# Fitting a minibinder to a helical face of a Shewanella HEPN protein

A helix that mixes aliphatic side chains with acidic ones poses a two-part chemical problem. Its nonpolar groups favor burial, while its carboxylates are costly to take out of water unless they find polar partners. The HEPN domain-containing protein from Shewanella has such a helix near the start of the sequence shown, which may be one domain of the protein.

Target sequence: MPVSHNCFLVSAIESMATETEMGYRNCISRSYYSMYHSVLAILKNDIPHYTQGGVHSNLIKYLEFSGSAEPHCSHKLKVIAYILKAAKDVRCMADYDLKCTEITKETAEDAITRANRVIDMCDKLEAAA

Starting binder, 63 residues: MKKFSKEEKKKILIAYLAKKDEKLKSQGYSKPEERKKILKKIASLFLKNGNGFFKVLAEKIKQ

Structure prediction before any mutation:
Amino acid sequence: MPVSHNCFLVSAIESMATETEMGYRNCISRSYYSMYHSVLAILKNDIPHYTQGGVHSNLIKYLEFSGSAEPHCSHKLKVIAYILKAAKDVRCMADYDLKCTEITKETAEDAITRANRVIDMCDKLEAAA
Amino acid sequence: MKKFSKEEKKKILIAYLAKKDEKLKSQGYSKPEERKKILKKIASLFLKNGNGFFKVLAEKIKQ
Repeated sequence: MPVSHNCFLVSAIESMATETEMGYRNCISRSYYSMYHSVLAILKNDIPHYTQGGVHSNLIKYLEFSGSAEPHCSHKLKVIAYILKAAKDVRCMADYDLKCTEITKETAEDAITRANRVIDMCDKLEAAA
Repeated sequence: MKKFSKEEKKKILIAYLAKKDEKLKSQGYSKPEERKKILKKIASLFLKNGNGFFKVLAEKIKQ
């Protein structure tokens, strides 16, 4: 079976369990990608190419401003956009800022909490659609 | 959305941890105490987190 977005979440938990800084960084990164792909999986439409930003920023902008094009509650899509925006910033820190002192056990736990919340929201949105 | 009972969660965890223990051995974790520590932490993290994580874990066991 090819790698699914569910594999990111299990991998995040396994990385967290190592109780190392690298484990916490991997947990944050994999939690973000689990959320990112979980959200993509519930969208009906292709994400527009906006004039600025990359694929992550495009998804977040789409959820925030164009959610009415989806068969899902626009308010809940905006909440997901906010969660993704915060998670993206922390993921960038975990991936690229090797000198950052803010990567802790608590930071990784927060990432798992965000992932749980977004995945639960995605499941509920699909069930209601 | 399927809710997992306490008994279903226990069954899912037991199956997953058995598979993970074998994988840890193959990855060079030959010391039982080291594996037990890792597996206990994994279990506590899944139990702390909600139903959505158990849905994911149940799907992974089927693979």

All structures and binding effects here are inferred by computation, and none is observed. Each step mutates the running best, initially the starting binder, for which the modelling finds no reliable placement on the target.

## The binder's helices and chain ends

Step 1. Here is what glycine 52 to alanine is predicted to do to this binder: it leaves affinity about unchanged. The position lies in the third helix, where alanine generally suits the backbone better than glycine. Neither version docks convincingly, so the methyl group has no contacts to judge, and the starting binder stays.

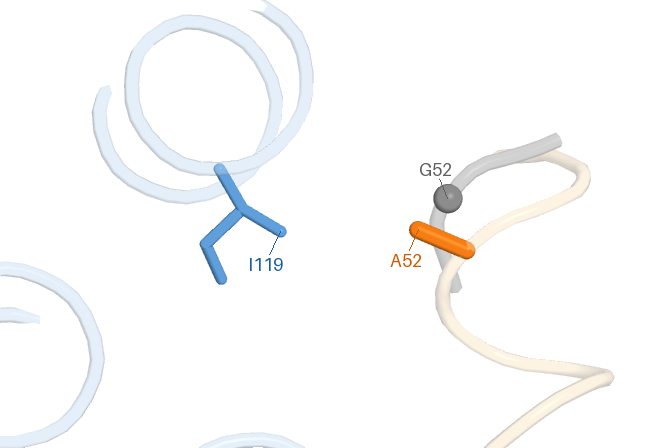
Glycine 52 to alanine near target Ile119, with the old side chain in gray, the new one in orange and target residues in blue. The close-ups each come from a single predicted structure, whose polar contacts are dashed; some don't hold up in repeat predictions, and the text doesn't count them.

Step 2. If tyrosine 16 to arginine is introduced, binding is expected to weaken. An aromatic ring in the binder's first helix gives way to a flexible, positively charged chain. With both placements uncertain, contacts cannot explain the loss. Tyr16 stays.

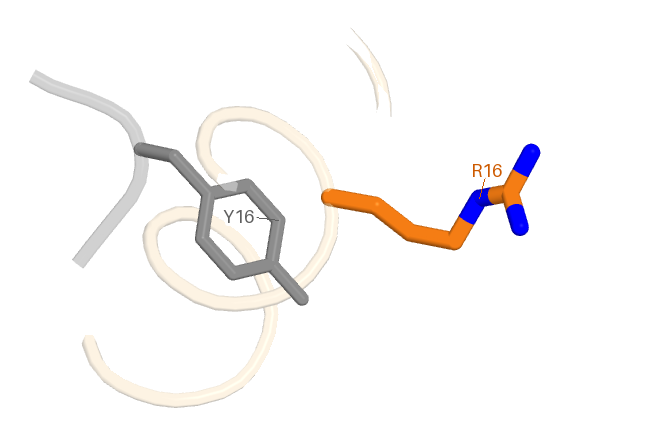
Tyrosine 16 to arginine, with the old binder laid onto the new pose and no target residue near enough to draw.

Step 3. The glutamine 63 to methionine variant is predicted to bind about as tightly as the running best. Making the binder's last residue more hydrophobic leaves the docking unresolved, and the mutation is set aside.

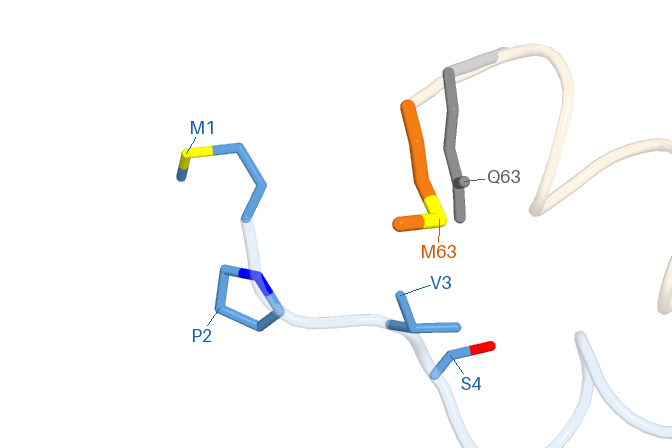
Glutamine 63 to methionine with target Met1, Pro2, Val3 and Ser4.

Step 4. Where methionine 1 to tyrosine, phenylalanine 53 to leucine and glutamate 59 to histidine are made together, predicted affinity is roughly preserved. The binder gains a ring at its N-terminus, while its third helix gets a smaller hydrophobe and loses a negative charge. No dependable pose emerges, and none of these is kept.

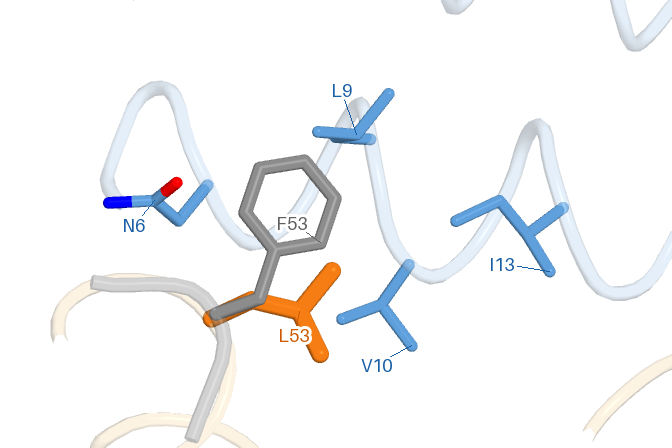
Phenylalanine 53 to leucine with target Asn6, Leu9, Val10 and Ile13, the old binder laid onto the new pose.

Step 5. Tyrosine 16 to phenylalanine, lysine 37 to glutamate and phenylalanine 46 to asparagine together lower the predicted affinity. The first helix loses a hydroxyl, and the second undergoes a charge reversal and trades a ring for a polar amide. Any of these could be responsible, and without a trustworthy pose the contacts offer no answer. The set is dropped.

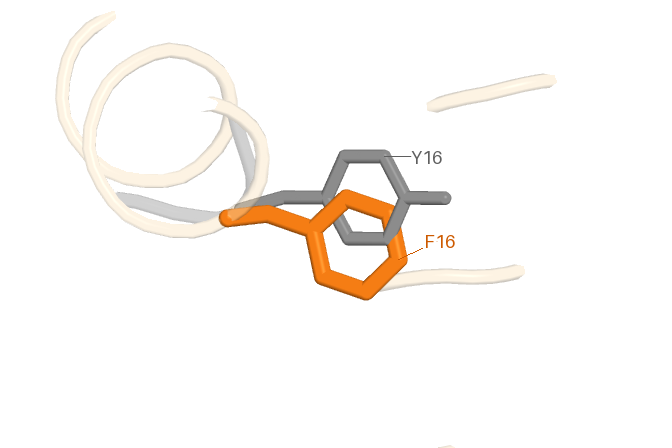
Tyrosine 16 to phenylalanine, with the old binder laid onto the new pose and no target residue within drawing range.

Step 6. If lysine 20 to methionine and phenylalanine 46 to valine are introduced, binding is expected to stay about the same. One removes a charge from the first helix and the other removes bulk from the second. A tie between two poorly placed binders says little about either position, and the starting sequence remains the running best.

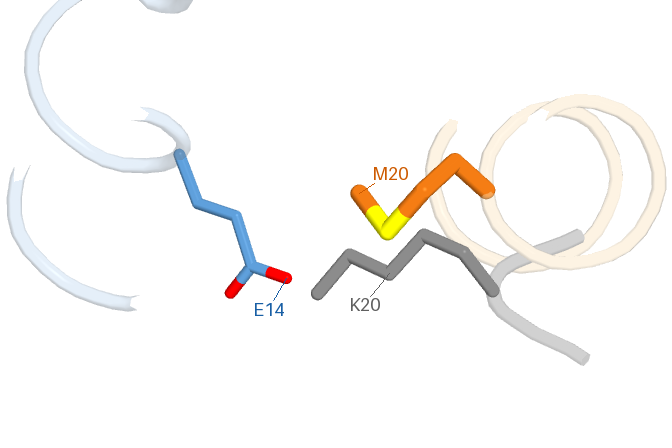
Lysine 20 to methionine with target Glu14.

## The second helix and the loop after it

Step 7. The variant with lysine 41 to asparagine and asparagine 49 to glutamine is predicted to bind far more tightly than the running best. For the first time, the binder has a well-defined pose. Its Asn41, in the second helix, rests against target Ala17 and hydrogen-bonds to that residue's backbone and to target Glu19. Its Gln49, in the following loop, lies against target Ile13.

A short amide plausibly suits the end of the target helix, where backbone groups are available for hydrogen bonding, and glutamine's extra methylene may help it reach the isoleucine. The mutations arrive together, so neither can claim the gain alone. Both are carried forward.

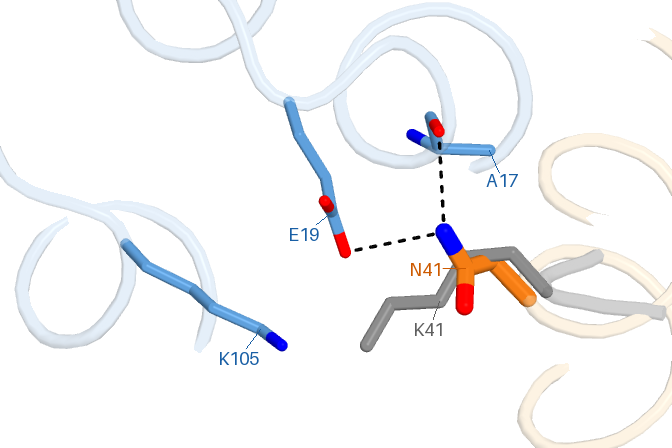
Lysine 41 to asparagine with target Ala17, Glu19 and Lys105.

Step 8. Where glutamine 49 to arginine and glycine 52 to alanine are made, predicted affinity falls steeply. Beforehand, binder Gln49 leans on target Ile13 and binder Gly52 just grazes target Asn6. Afterward the pose is no longer reliable. A bulky, charged group beside the nonpolar isoleucine is a reasonable suspect, although this pair does not isolate it. Both mutations are discarded.

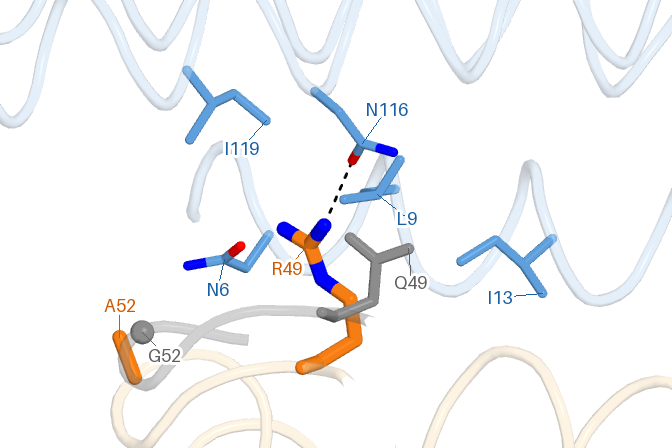
Glutamine 49 to arginine and glycine 52 to alanine with target Asn6, Leu9, Ile13, Asn116 and Ile119.

## Around the target's Glu14 and Glu19

Step 9. Here is what tyrosine 16 to proline and glutamine 63 to glutamate do in the model: they sharply lower affinity. In the running best, Tyr16 hydrogen-bonds to target Glu14, while Gln63 has no lasting contact. The variant loses its defined placement altogether. Proline cannot supply that bond and tends to disrupt helices, making it the likelier cause. Neither mutation is retained.

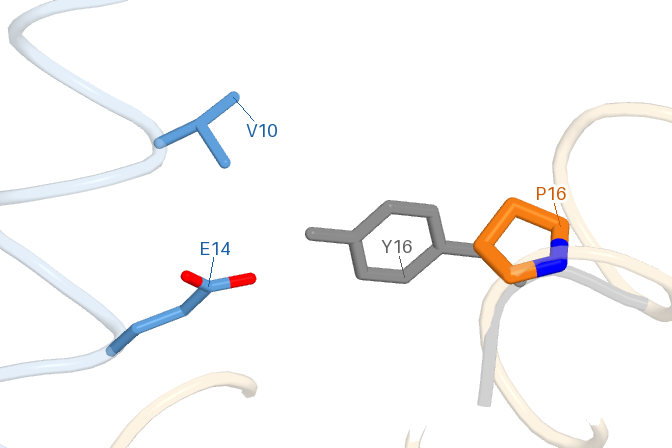
Tyrosine 16 to proline with target Val10 and Glu14, the variant laid onto the earlier design's pose.

Step 10. If lysine 20 to arginine and isoleucine 61 to valine are introduced, binding is expected to remain much as it is. Either basic side chain at binder position 20 lies against target Glu14 and forms a salt bridge with it. Position 61, in the third helix, makes no persistent target contact in either form. The similar contacts fit the similar outcome, and the running best stands.

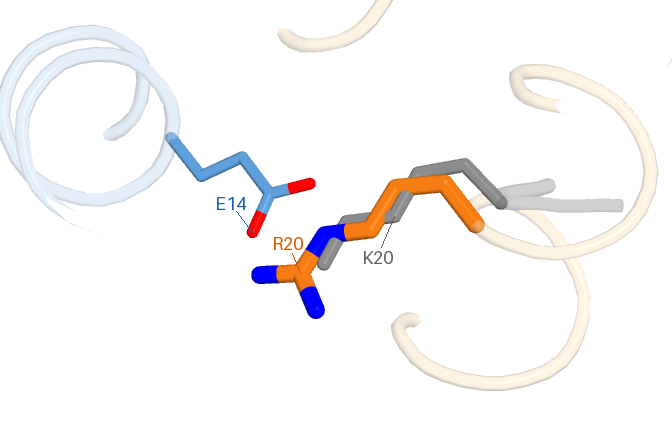
Lysine 20 to arginine with target Glu14.

Step 11. The asparagine 41 to tyrosine variant is predicted to bind less tightly than the running best. The ring covers target Met16 and Ala17, but the hydrogen bonds to the target's Ala17 backbone and Glu19 disappear. Binder Leu45 also loses its contact with target Met16, as does binder Gln49 with target Ile13.

This single mutation suggests that position 41 benefits more from compact hydrogen bonding than from added surface, and that a large ring displaces nearby packing. Asn41 stays.

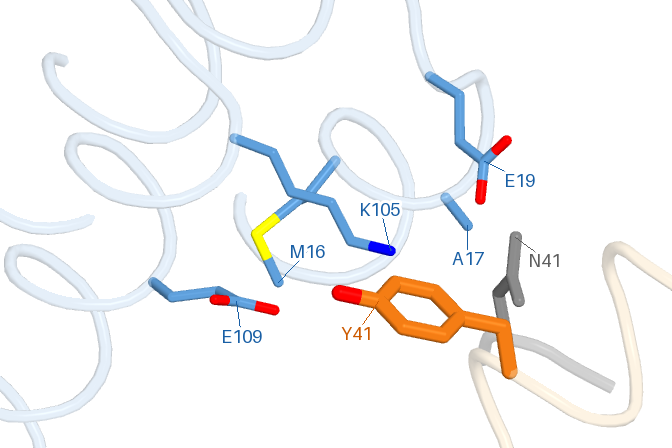
Asparagine 41 to tyrosine with target Met16, Ala17, Glu19, Lys105 and Glu109.

## Along the target helix from Asn6 to Ala17

Step 12. Where isoleucine 42 to alanine, glycine 52 to alanine and phenylalanine 53 to isoleucine are made, predicted affinity climbs. In the binder's second helix, Ile42 packs against target Glu14 and Ala17, whereas Ala42 only brushes target Ile13 and Ala17. Position 52 still just grazes target Asn6. Position 53 keeps target Leu9 and Val10 but exchanges Ile13 for Asn6, and binder Val56 gains contact with target Val10.

Less bulk at 42 and 53 may let the third helix settle closer, though the individual contributions are unknown. All three mutations enter the running best. The acceptance of Ala52 here adds to the suspicion that Arg49 causes the loss in step 8.

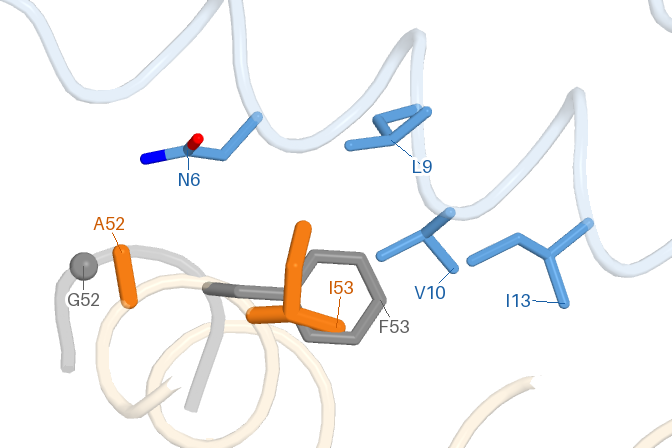
Phenylalanine 53 to isoleucine and glycine 52 to alanine with target Asn6, Leu9, Val10 and Ile13.

Step 13. Isoleucine 38 to valine and phenylalanine 46 to leucine, both in the second helix, reduce the computed affinity. Binder position 38 keeps its contact with target Ala17. Binder Phe46 spans target Val10, Ile13 and Glu14, but leucine reaches only Ile13. The lost coverage is the more visible explanation, though the shorter residue at 38 may contribute. Ile38 and Phe46 remain.

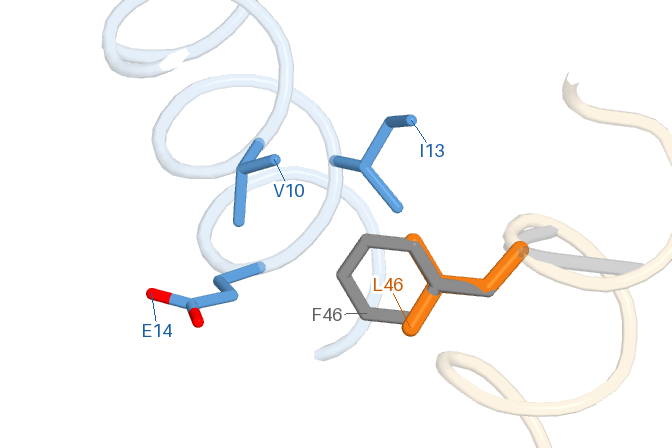
Phenylalanine 46 to leucine with target Val10, Ile13 and Glu14.

Step 14. If tyrosine 16 to valine, lysine 37 to arginine and isoleucine 53 to valine are introduced, binding is expected to weaken. The salt bridge from binder position 37 to target Glu19 survives, but Val16 cannot replace tyrosine's hydrogen bond to target Glu14. Val53 holds on to target Leu9 while losing Asn6 and Val10, and binder Lys60 also leaves target Val10. Either valine could account for the decline, and the set is rejected.

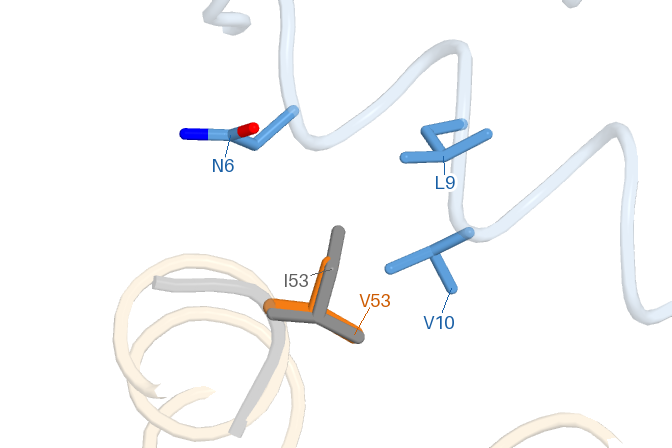
Isoleucine 53 to valine with target Asn6, Leu9 and Val10.

Step 15. The lysine 20 to arginine variant is predicted to bind more tightly than the running best. Arg20 still lies against target Glu14, yet the lysine's salt bridge is gone, and binder Phe46 no longer touches that glutamate. The contacts do not explain the gain. Step 10 is a tie with this same mutation, but it includes Val61 and precedes the changes of step 12, so context may matter. Arg20 is carried forward.

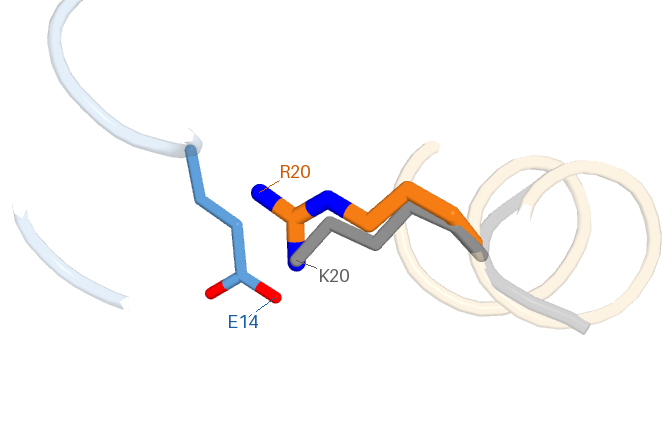
Lysine 20 to arginine with target Glu14.

Step 16. Where phenylalanine 46 to valine and isoleucine 61 to valine are made, predicted affinity slips. The binder's Phe46 covers target Val10 and Ile13, while Val46 only skims Ile13. Binder Asn41 also stops packing against target Glu19, and position 61 remains without a stable contact.

As in step 13, a smaller residue at 46 appears to leave nonpolar surface uncovered. Valine's apparent harmlessness in step 6 may simply reflect a binder with no settled interface to lose. The running best is unchanged.

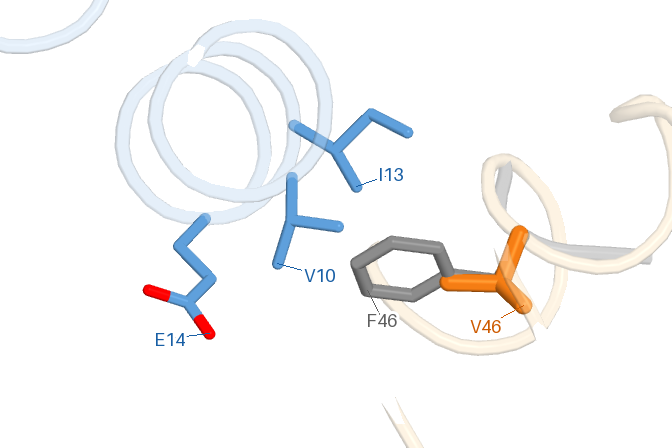
Phenylalanine 46 to valine with target Val10, Ile13 and Glu14.

## The assembled interface

The best design overall comes from step 15 and carries Arg20, Asn41, Ala42, Gln49, Ala52 and Ile53. It has a confidently modelled interface and is predicted to bind far better than the start.

Final binder: MKKFSKEEKKKILIAYLAKRDEKLKSQGYSKPEERKKILKNAASLFLKQGNAIFKVLAEKIKQ

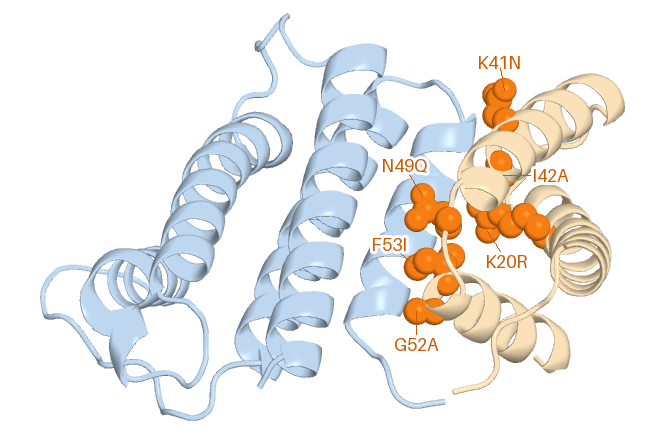
The final complex, with the target in pale blue, the binder in pale orange and side chains that differ from the start as orange spheres.

The predictions favor a binder that covers the target's nonpolar stripe of Leu9, Val10, Ile13, Met16 and Ala17 with well-sized hydrophobes. Binder Phe46 bridges target Val10 and Ile13, and binder Ile53 fits against target Asn6, Leu9 and Val10. The binder's Val56, Leu57 and Lys60 close around target Val10, its Leu45 and Gln49 meet target Ile13, and its Ile38 rests on target Ala17 and Thr18.

At the acidic edges, the models favor polar partners. Target Glu14 takes a hydrogen bond from binder Tyr16, with binder Arg20 alongside. Target Glu19 pairs with binder Lys37 and with the small amide of binder Asn41, which also bonds to the target's Ala17 backbone.

The predictions argue against a bulky ring at binder position 41 and against replacing Tyr16, since every variant lacking it fares worse. On the less direct evidence of combined mutations, they also disfavor a smaller side chain at 46, valine at 53 and arginine at 49.